# Mutations in a minibinder against a WD repeat protein

The target was a WD_REPEATS_REGION domain-containing protein from Neoptera.

Target sequence: MCLCLIAQLRGHTAELSNCVWNFACELIATSSLDSTACIWDMRQLDKTLYHIKDHTDEVLDVAFDSTGKRLATASNDCTARVWDVYASADTTARLWLVESGLCSQILAGHEGEVFSSAFNYSGDIILTASKDNTCRLWR

Starting binder sequence: SSSRLAARARAVLMILQIIFREAMELTASDPEKARIAQEYDRRFQQLMARFQASKSEKEKRRILRQMKSVKMELNQYLFAAAREAAENQ

Predicted structure:
Amino acid sequence: MCLCLIAQLRGHTAELSNCVWNFACELIATSSLDSTACIWDMRQLDKTLYHIKDHTDEVLDVAFDSTGKRLATASNDCTARVWDVYASADTTARLWLVESGLCSQILAGHEGEVFSSAFNYSGDIILTASKDNTCRLWR
Amino acid sequence: SSSRLAARARAVLMILQIIFREAMELTASDPEKARIAQEYDRRFQQLMARFQASKSEKEKRRILRQMKSVKMELNQYLFAAAREAAENQ
């Protein structure tokens, strides 16, 4: 079987640090050394669904929770952030992301850059790992 | 820098170790699922060895992205395994 290029996700101005699917494989999230993260809809790959610009330094990792409703970012600005990504169905079971991808939580307290983040499988705990040699669990 | 990349790889490892422990607990009663979870750990350990052996910063960045991919894949495998276990209750 031969693989063909089907799309390019354009919008970042520096190297990507990560690129991930949500569990349902309907969304892609990207993180970049340009200090931003992006969310992309697989059905409209020619444009960014939402562009996360709140971090003040490179974004080093990004991860979805099990439901695809929350995204965690990790940054050189020594924070991790949790973003509410939601869906609404108008007439069909379609996923809609609105501009309200507001940061719902800032995970501050690490004494160095946050290099990676994840949700546990049940989604009630966020994991963050830092240059300060700690992994922290947040509820 | 190369030392910064190493610290980033260790951070991914710290998170993966927690996820893997959850995986072994969740799959303890299903040998096939436990075997699959252990394969993710083996893949990650191979990537760490390649990362430590690499002398190229470009190659280290590529391997680091692959480590993050393994982290995501294992976590998504756990999402699926947890969902299946709940449905069988």
């Amino acid at each position: 079987m031969c693989l063909c290029l089907i799309a390019q996700l354009r919008g970042h101005t520096a190297e990507l640090s990560n690129c991930v699917w949500n569990f349902a494989c309907e969304l892609i999230a990207t993180s970049s050394l340009d200090s931003t993260a992006c969310i992309w809809d697989m059905r409209q790959l020619d444009k960014t669904l939402y562009h996360i610009k709140d971090h003040t330094d490179e974004v080093l990792d990004v991860a979805f929770d099990s439901t695809g409703k929350r995204l965690a970012t990790a940054s050189n600005d020594c924070t991790a952030r949790v973003w509410d990504v939601y869906a609404s169905a108008d007439t069909t079971a379609r996923l809609w992301l609105v501009e309200s991808g507001l940061c719902s939580q800032i995970l501050a307290g690490h004494e160095g850059e946050v290099f990676s983040s994840a949700f546990n499988y049940s989604g009630d705990i966020i994991l963050t790992a830092s240059k300060d040699n700690t992994c922290r669990l947040w509820r | 820098s190369s030392s910064r990349l190493a610290a980033r790889a260790r951070a991914v490892l710290m998170i993966l170790q927690i996820i893997f422990r959850e995986a072994m607990e969740l799959t303890a009663s299903d040998p096939e699922k436990a075997r699959i979870a252990q394969e993710y750990d083996r893949r990650f350990q191979q990537l760490m060895a390649r990362f430590q052996a690499s002398k190229s910063e470009k190659e280290k960045r590529r391997i680091l992205r692959q480590m993050k991919s393994v982290k995501m894949e294992l976590n998504q495998y756990l999402f699926a395994a947890a969902r299946e276990a709940a449905e069988n209750q």

All structures and binding effects were predicted by computation, and none was measured.

## Step 1: I to L at position 15, M to Q at 72, R to W at 83

The starting design was the first baseline, the best design so far. Its I15, in helix 1, lay against target S116, S117 and L127 to A129; in helix 3, M72 met target V20 and R83 grazed target F23. With these mutations, predicted affinity fell. L15 lost target T128, Q72 added a hydrogen bond to the target's W21 backbone, and W83 found no stable partner. Their separate effects were unresolved.

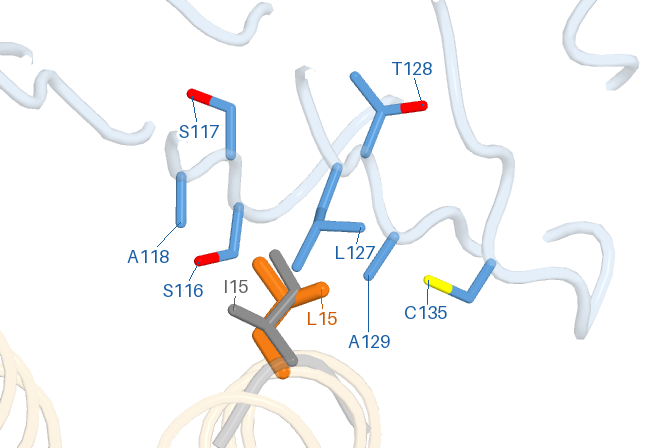
I to L at position 15 near target S116, S117 and L127 to A129, with the old side chain gray, the new one orange and target residues blue. Only one of the repeated predictions is pictured each time, with dashes for its possible hydrogen bonds; the text counts only contacts that most of the models share.

## Step 2: R to P at position 8, I to V at 15, Q to Y at 76

Binder R8 rested on target F115, I15 on the strands carrying S116 and L127, and Q76 on F23 while hydrogen-bonding to the target's W21 backbone. The predicted effect was severely detrimental. No reliable complex emerged, possibly because proline, lacking an amide hydrogen, disrupted helix 1.

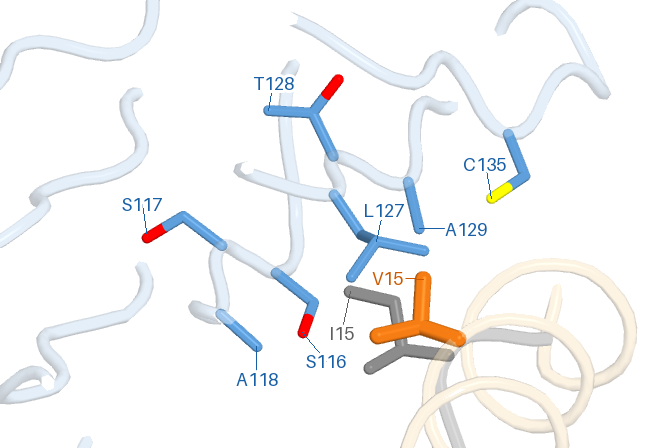
I to V at position 15 near target S116, S117 and L127 to A129.

## Step 3: E to K at position 22, R to Y at 61

Binder E22 touched target Y121, and binder R61 formed a salt bridge with target E15. In the model, the variant greatly underperformed the baseline. Its placement was uncertain; either the charge reversal or tyrosine's inability to form the salt bridge may have contributed.

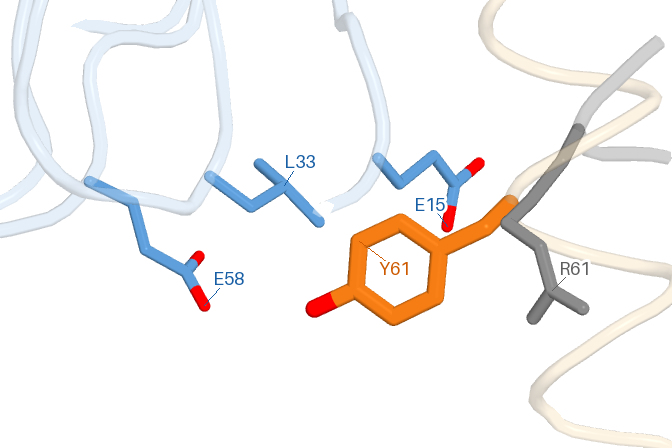
R to Y at position 61 near target E15, L33 and E58.

## Step 4: S to A at position 3, M to Q at 72

Binder S3 had no lasting target contact, whereas M72 lay on target V20. The pair was predicted to be neutral, and the baseline stood. A3 stayed free, while Q72 kept V20 and hydrogen-bonded to the target's W21 backbone, perhaps offsetting its lower hydrophobicity.

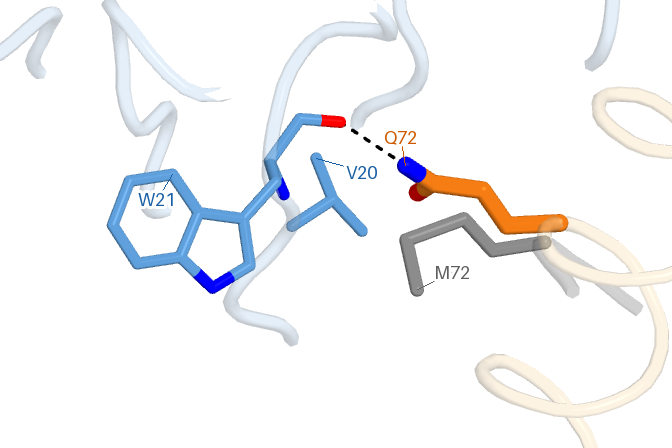
M to Q at position 72 near target V20 and W21.

## Step 5: I to L at position 19, K to P at 68

Binder I19 brushed target A118 and L127. Binder K68 hydrogen-bonded to the target backbone at S17 and L60 and touched N18 and D61. Predicted binding was far worse. L19 met target Y121 and L127, but P68 disengaged, and binder R61, N75 and Q76 lost polar contacts. Despite gains elsewhere, this suggested that proline had distorted helix 3.

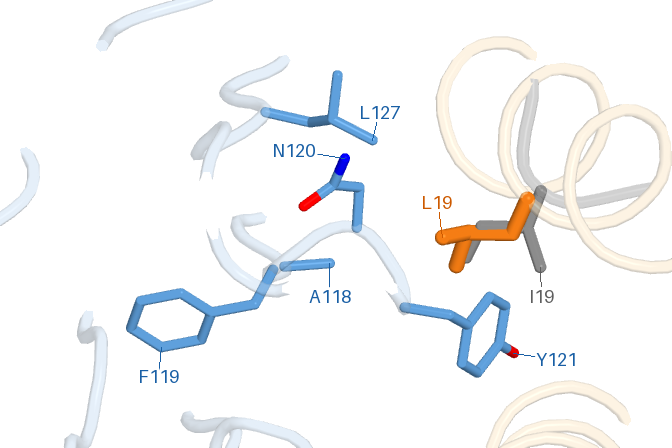
I to L at position 19 near target A118, Y121 and L127.

## Step 6: A to I at position 11, I to V at 19, N to F at 75

Binder A11 sat against target F115 and A129, I19 skimmed A118 and L127, and N75 hydrogen-bonded to the F119 backbone. The variant was expected to bind much less tightly. It could not be placed reliably. Isoleucine may have crowded the space alanine occupied, and phenylalanine's side chain could not supply the hydrogen bond.

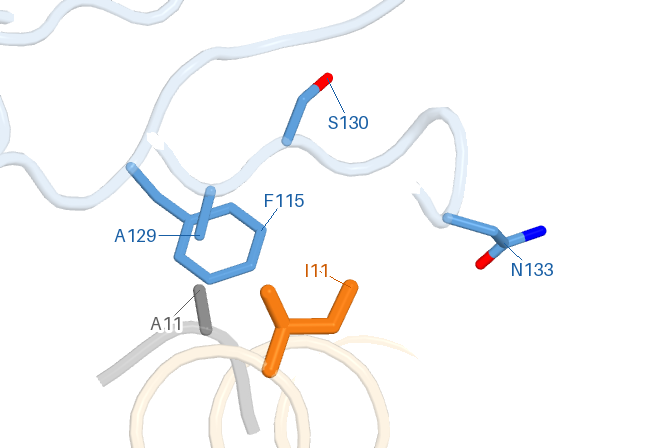
A to I at position 11 near target F115 and A129.

## Step 7: I to F at position 18, K to N at 71

Binder I18 contacted target L127. Binder K71 formed a salt bridge with target D61 and hydrogen bonds to S116 and the S117 backbone. Modelled affinity dropped sharply. No dependable arrangement was found; short, uncharged asparagine probably could not sustain lysine's network, although the bulkier F18 might also have interfered.

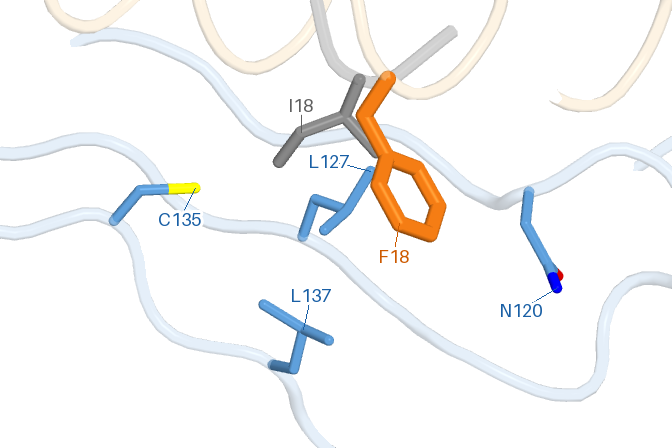
I to F at position 18 near target L127, C135 and L137.

## Step 8: L to M at position 78, R to P at 83

Binder L78 and R83 only grazed target Y121 and F23, respectively. The computed effect was strongly detrimental. The binding mode became uncertain, which such marginal contacts did not explain; proline may have disturbed the end of helix 3.

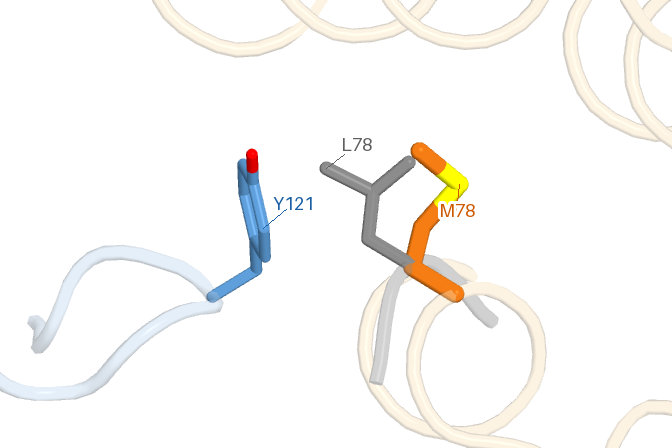
L to M at position 78 near target Y121, with the variant laid onto the earlier design's pose.

## Step 9: R to A at position 4, E to R at 22, F to E at 79

Binder R4 brushed target F115, E22 touched Y121, and F79 nestled among the target's loop residues F23, D65, S66 and Y121. The variant was predicted to fall far short of the baseline. It yielded no credible complex. Replacing an aromatic ring with a negative charge beside target D65 was a plausible cause, though not isolated.

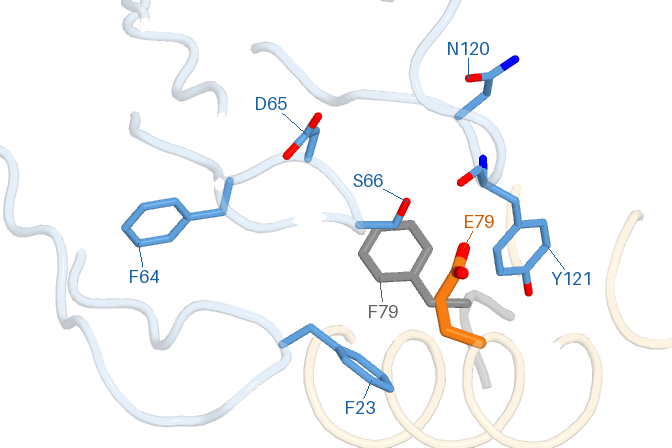
F to E at position 79 near target F23, D65, S66 and Y121.

## Step 10: R to Q at position 8, I to V at 15, A to R at 28

Binder R8 lay on target F115 and I15 on the S116 and L127 strands, while A28, in a loop, had no stable partner. The prediction was favorable, and all three mutations entered the baseline. Q8 retained target F115, V15 kept S116 and L127, and R28 remained free. Binder M14 gained target A129, while E22 lost Y121 and K68 lost D61. Smaller side chains may have let helix 1 settle differently, but the contacts did not clearly explain the gain.

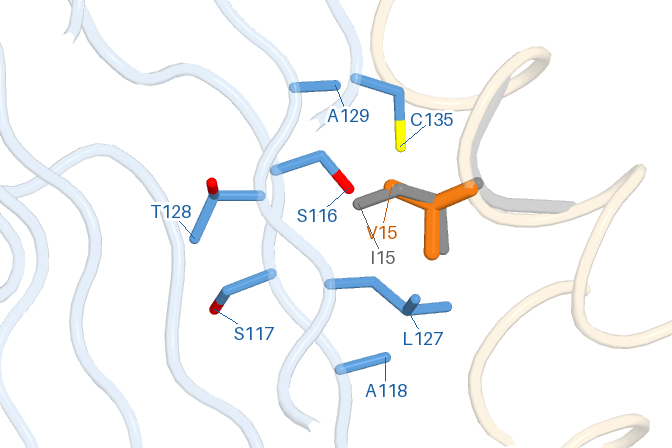
I to V at position 15 near target S116, L127 and A129.

## Step 11: Q to R at position 8, M to I at 14

Binder Q8 touched target F115, and M14 reached A129, N133 and C135. Predicted binding was much worse. No trustworthy complex formed. Since the starting design had accommodated R8, the likelier cause was the exchange of flexible methionine for shorter, branched isoleucine.

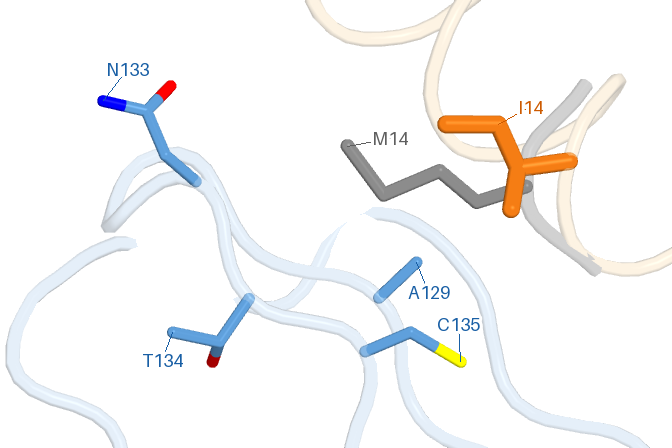
M to I at position 14 near target A129 and N133 to C135.

## Step 12: Q to A at position 8, A to Q at 34, M to K at 72

Binder Q8 met target F115 and M72 met V20; A34, in helix 2, lay outside the interface. The variant was expected to bind far less tightly. A8 and K72 kept those partners and Q34 gained none, but binder V15 lost target S116 and L127, and K68 lost N18. Both contacting helices may have shifted, with no single mutation clearly responsible.

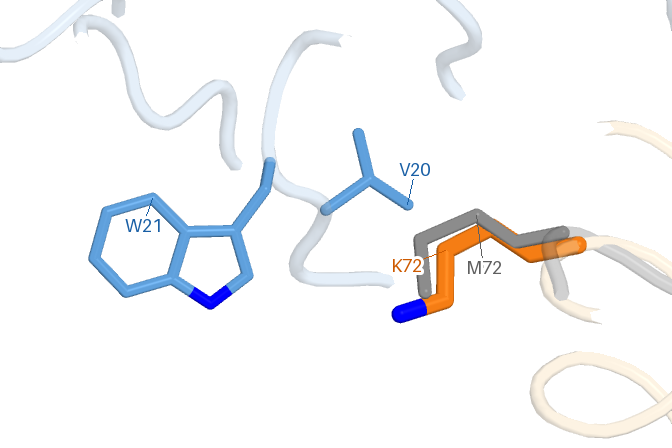
M to K at position 72 near target V20 and W21.

## Step 13: L to M at position 74, Q to L at 76

Binder L74 had no persistent target contact, while Q76 touched target F23 and hydrogen-bonded to the W21 backbone. Predicted affinity held steady, leaving the baseline unchanged. M74 stayed free and L76 kept F23, but the hydrogen bonds from binder positions 75 and 76 disappeared. Leucine's nonpolar contact with the ring may have compensated.

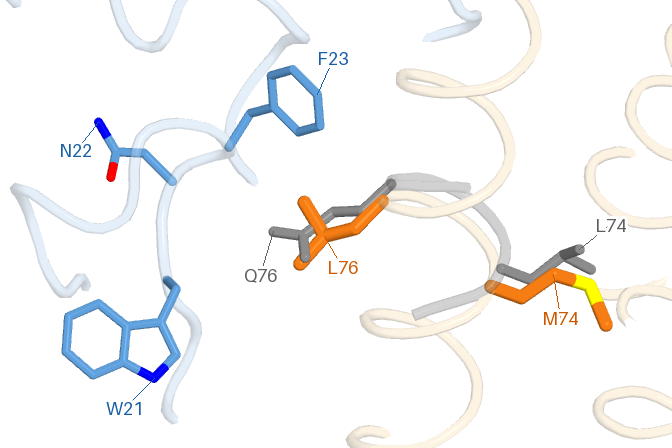
Q to L at position 76 and L to M at 74 near target W21 to F23.

## Step 14: R to Y at position 10, A to V at 11

Binder R10 lacked a regular partner, whereas A11 sat against target F115 and A129. The modelled effect was highly detrimental. As in step 6, a branched residue at position 11 accompanied an unreliable complex, suggesting little spare room, although neither mutation at that position was tested alone.

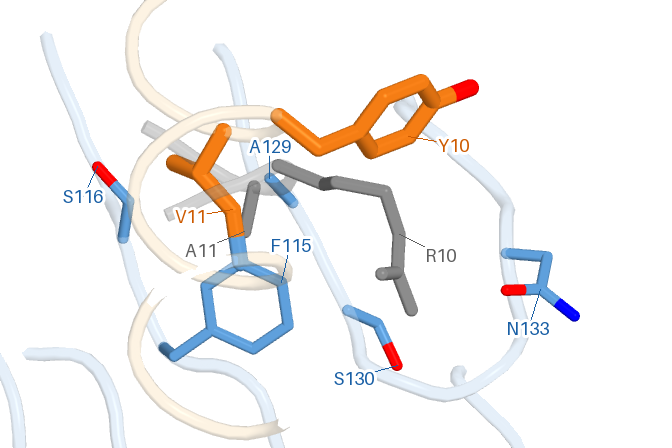
A to V at position 11 and R to Y at 10 near target F115 and A129.

## Step 15: N to Q at position 75, Q to L at 76

Binder N75 hydrogen-bonded to the target's F119 backbone, and Q76 engaged W21 and F23. The variant outperformed the baseline in prediction, and both mutations were carried forward. Q75 kept the hydrogen bond, L76 lay on target F23, and binder E22 gained target N120. Comparison with step 13 suggested that glutamine's extra reach preserved the bond alongside L76, although that variant also carried M74.

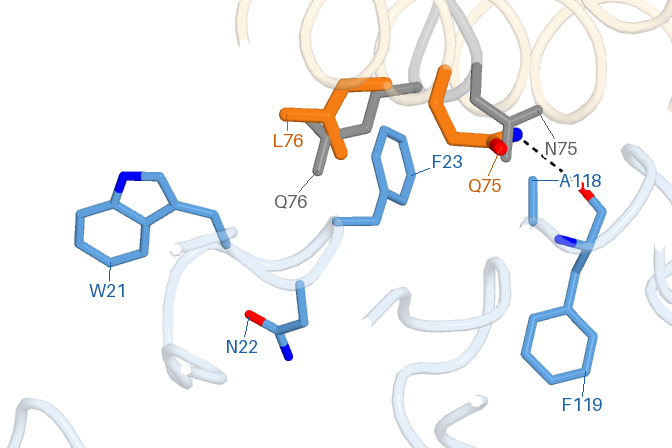
Q to L at position 76 and N to Q at 75 near target W21, F23 and F119.

## Step 16: A to L at position 7, K to A at 71, A to I at 80

Binder A7 and A80 faced target F115 and F23, respectively, and K71 linked D61, S116 and S117. The computed verdict was very unfavorable. The binder could not be positioned with confidence. Losing lysine's polar network was a likely cause, as in step 7, though the enlarged side chains might have clashed.

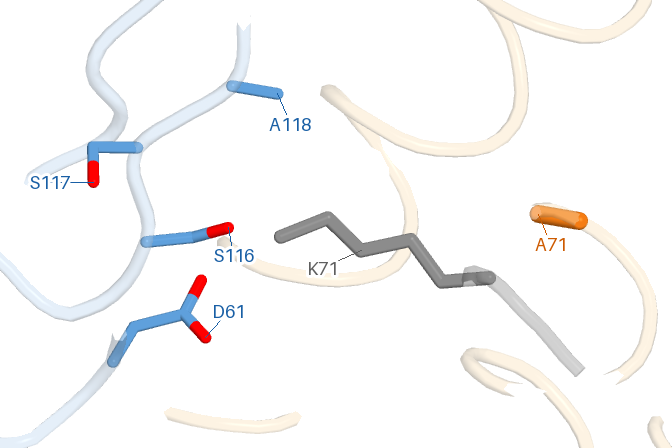
K to A at position 71 near target D61, S116 and S117.

## Step 17: M to Q at position 72, A to E at 86

Binder M72 rested on target V20, while A86 made no sustained contact. Predicted binding was roughly equivalent, so the baseline remained. E86 found no partner, and Q72 again kept V20 and hydrogen-bonded to the target's W21 backbone, apparently an even trade.

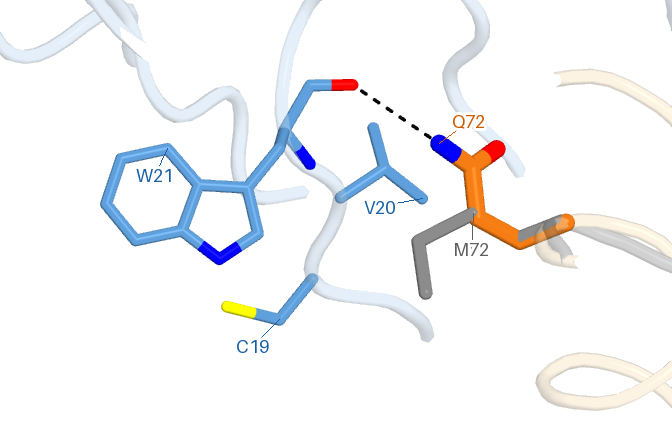
M to Q at position 72 near target C19 to W21.

## Step 18: M to T at position 14, L to I at 76, A to L at 80

Binder M14 spanned target A129 and N133 to C135, and L76 and A80 both touched F23. Much weaker binding was expected. T14 retained only target C135, I76 scarcely reached F23, L80 kept it, and binder V15 lost target L127. The side chains at 14 and 76, now branched near the backbone, probably covered the target less well.

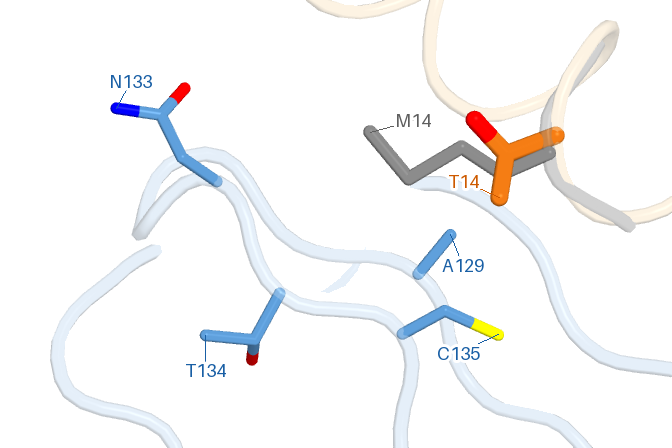
M to T at position 14 near target A129 and N133 to C135.

## The final design

The best design came from step 15 and carried Q8, V15, R28, Q75 and L76. It had a confidently modelled interface and was predicted to bind far better than the start.

Final binder sequence: SSSRLAAQARAVLMVLQIIFREAMELTRSDPEKARIAQEYDRRFQQLMARFQASKSEKEKRRILRQMKSVKMELQLYLFAAAREAAENQ

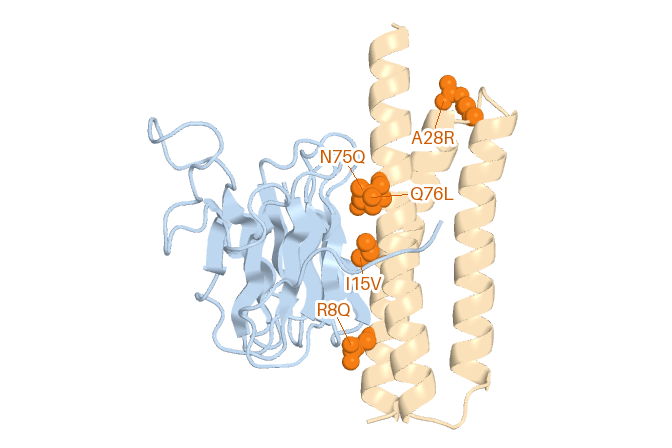
The final complex, with the target pale blue, the binder pale orange and side chains differing from the start as orange spheres.

## What the predictions favor

Because mutations came in groups, these preferences are inferences. On binder helix 1, the predictions favor small alanine at 11 against target F115 and A129, long, flexible methionine at 14 across A129 and N133 to C135, and aliphatic V15 and I18 against L127. The best design also placed Q8 on target F115.

On binder helix 3, they favor lysines at 68 and 71, the former reaching the target's S17 backbone and the latter D61, S116 and S117. Methionine or glutamine suits position 72, over target V20. Glutamine at 75, bonded to the target's F119 backbone, pairs well with leucine at 76 on F23, and aromatic F79 fits between target F23 and Y121.

The predictions argue against prolines in either contacting helix, larger residues at binder position 11, shorter branched ones at 14, removal of K71 and a negative charge at 79. Variants with a positive charge at 22 also fared poorly.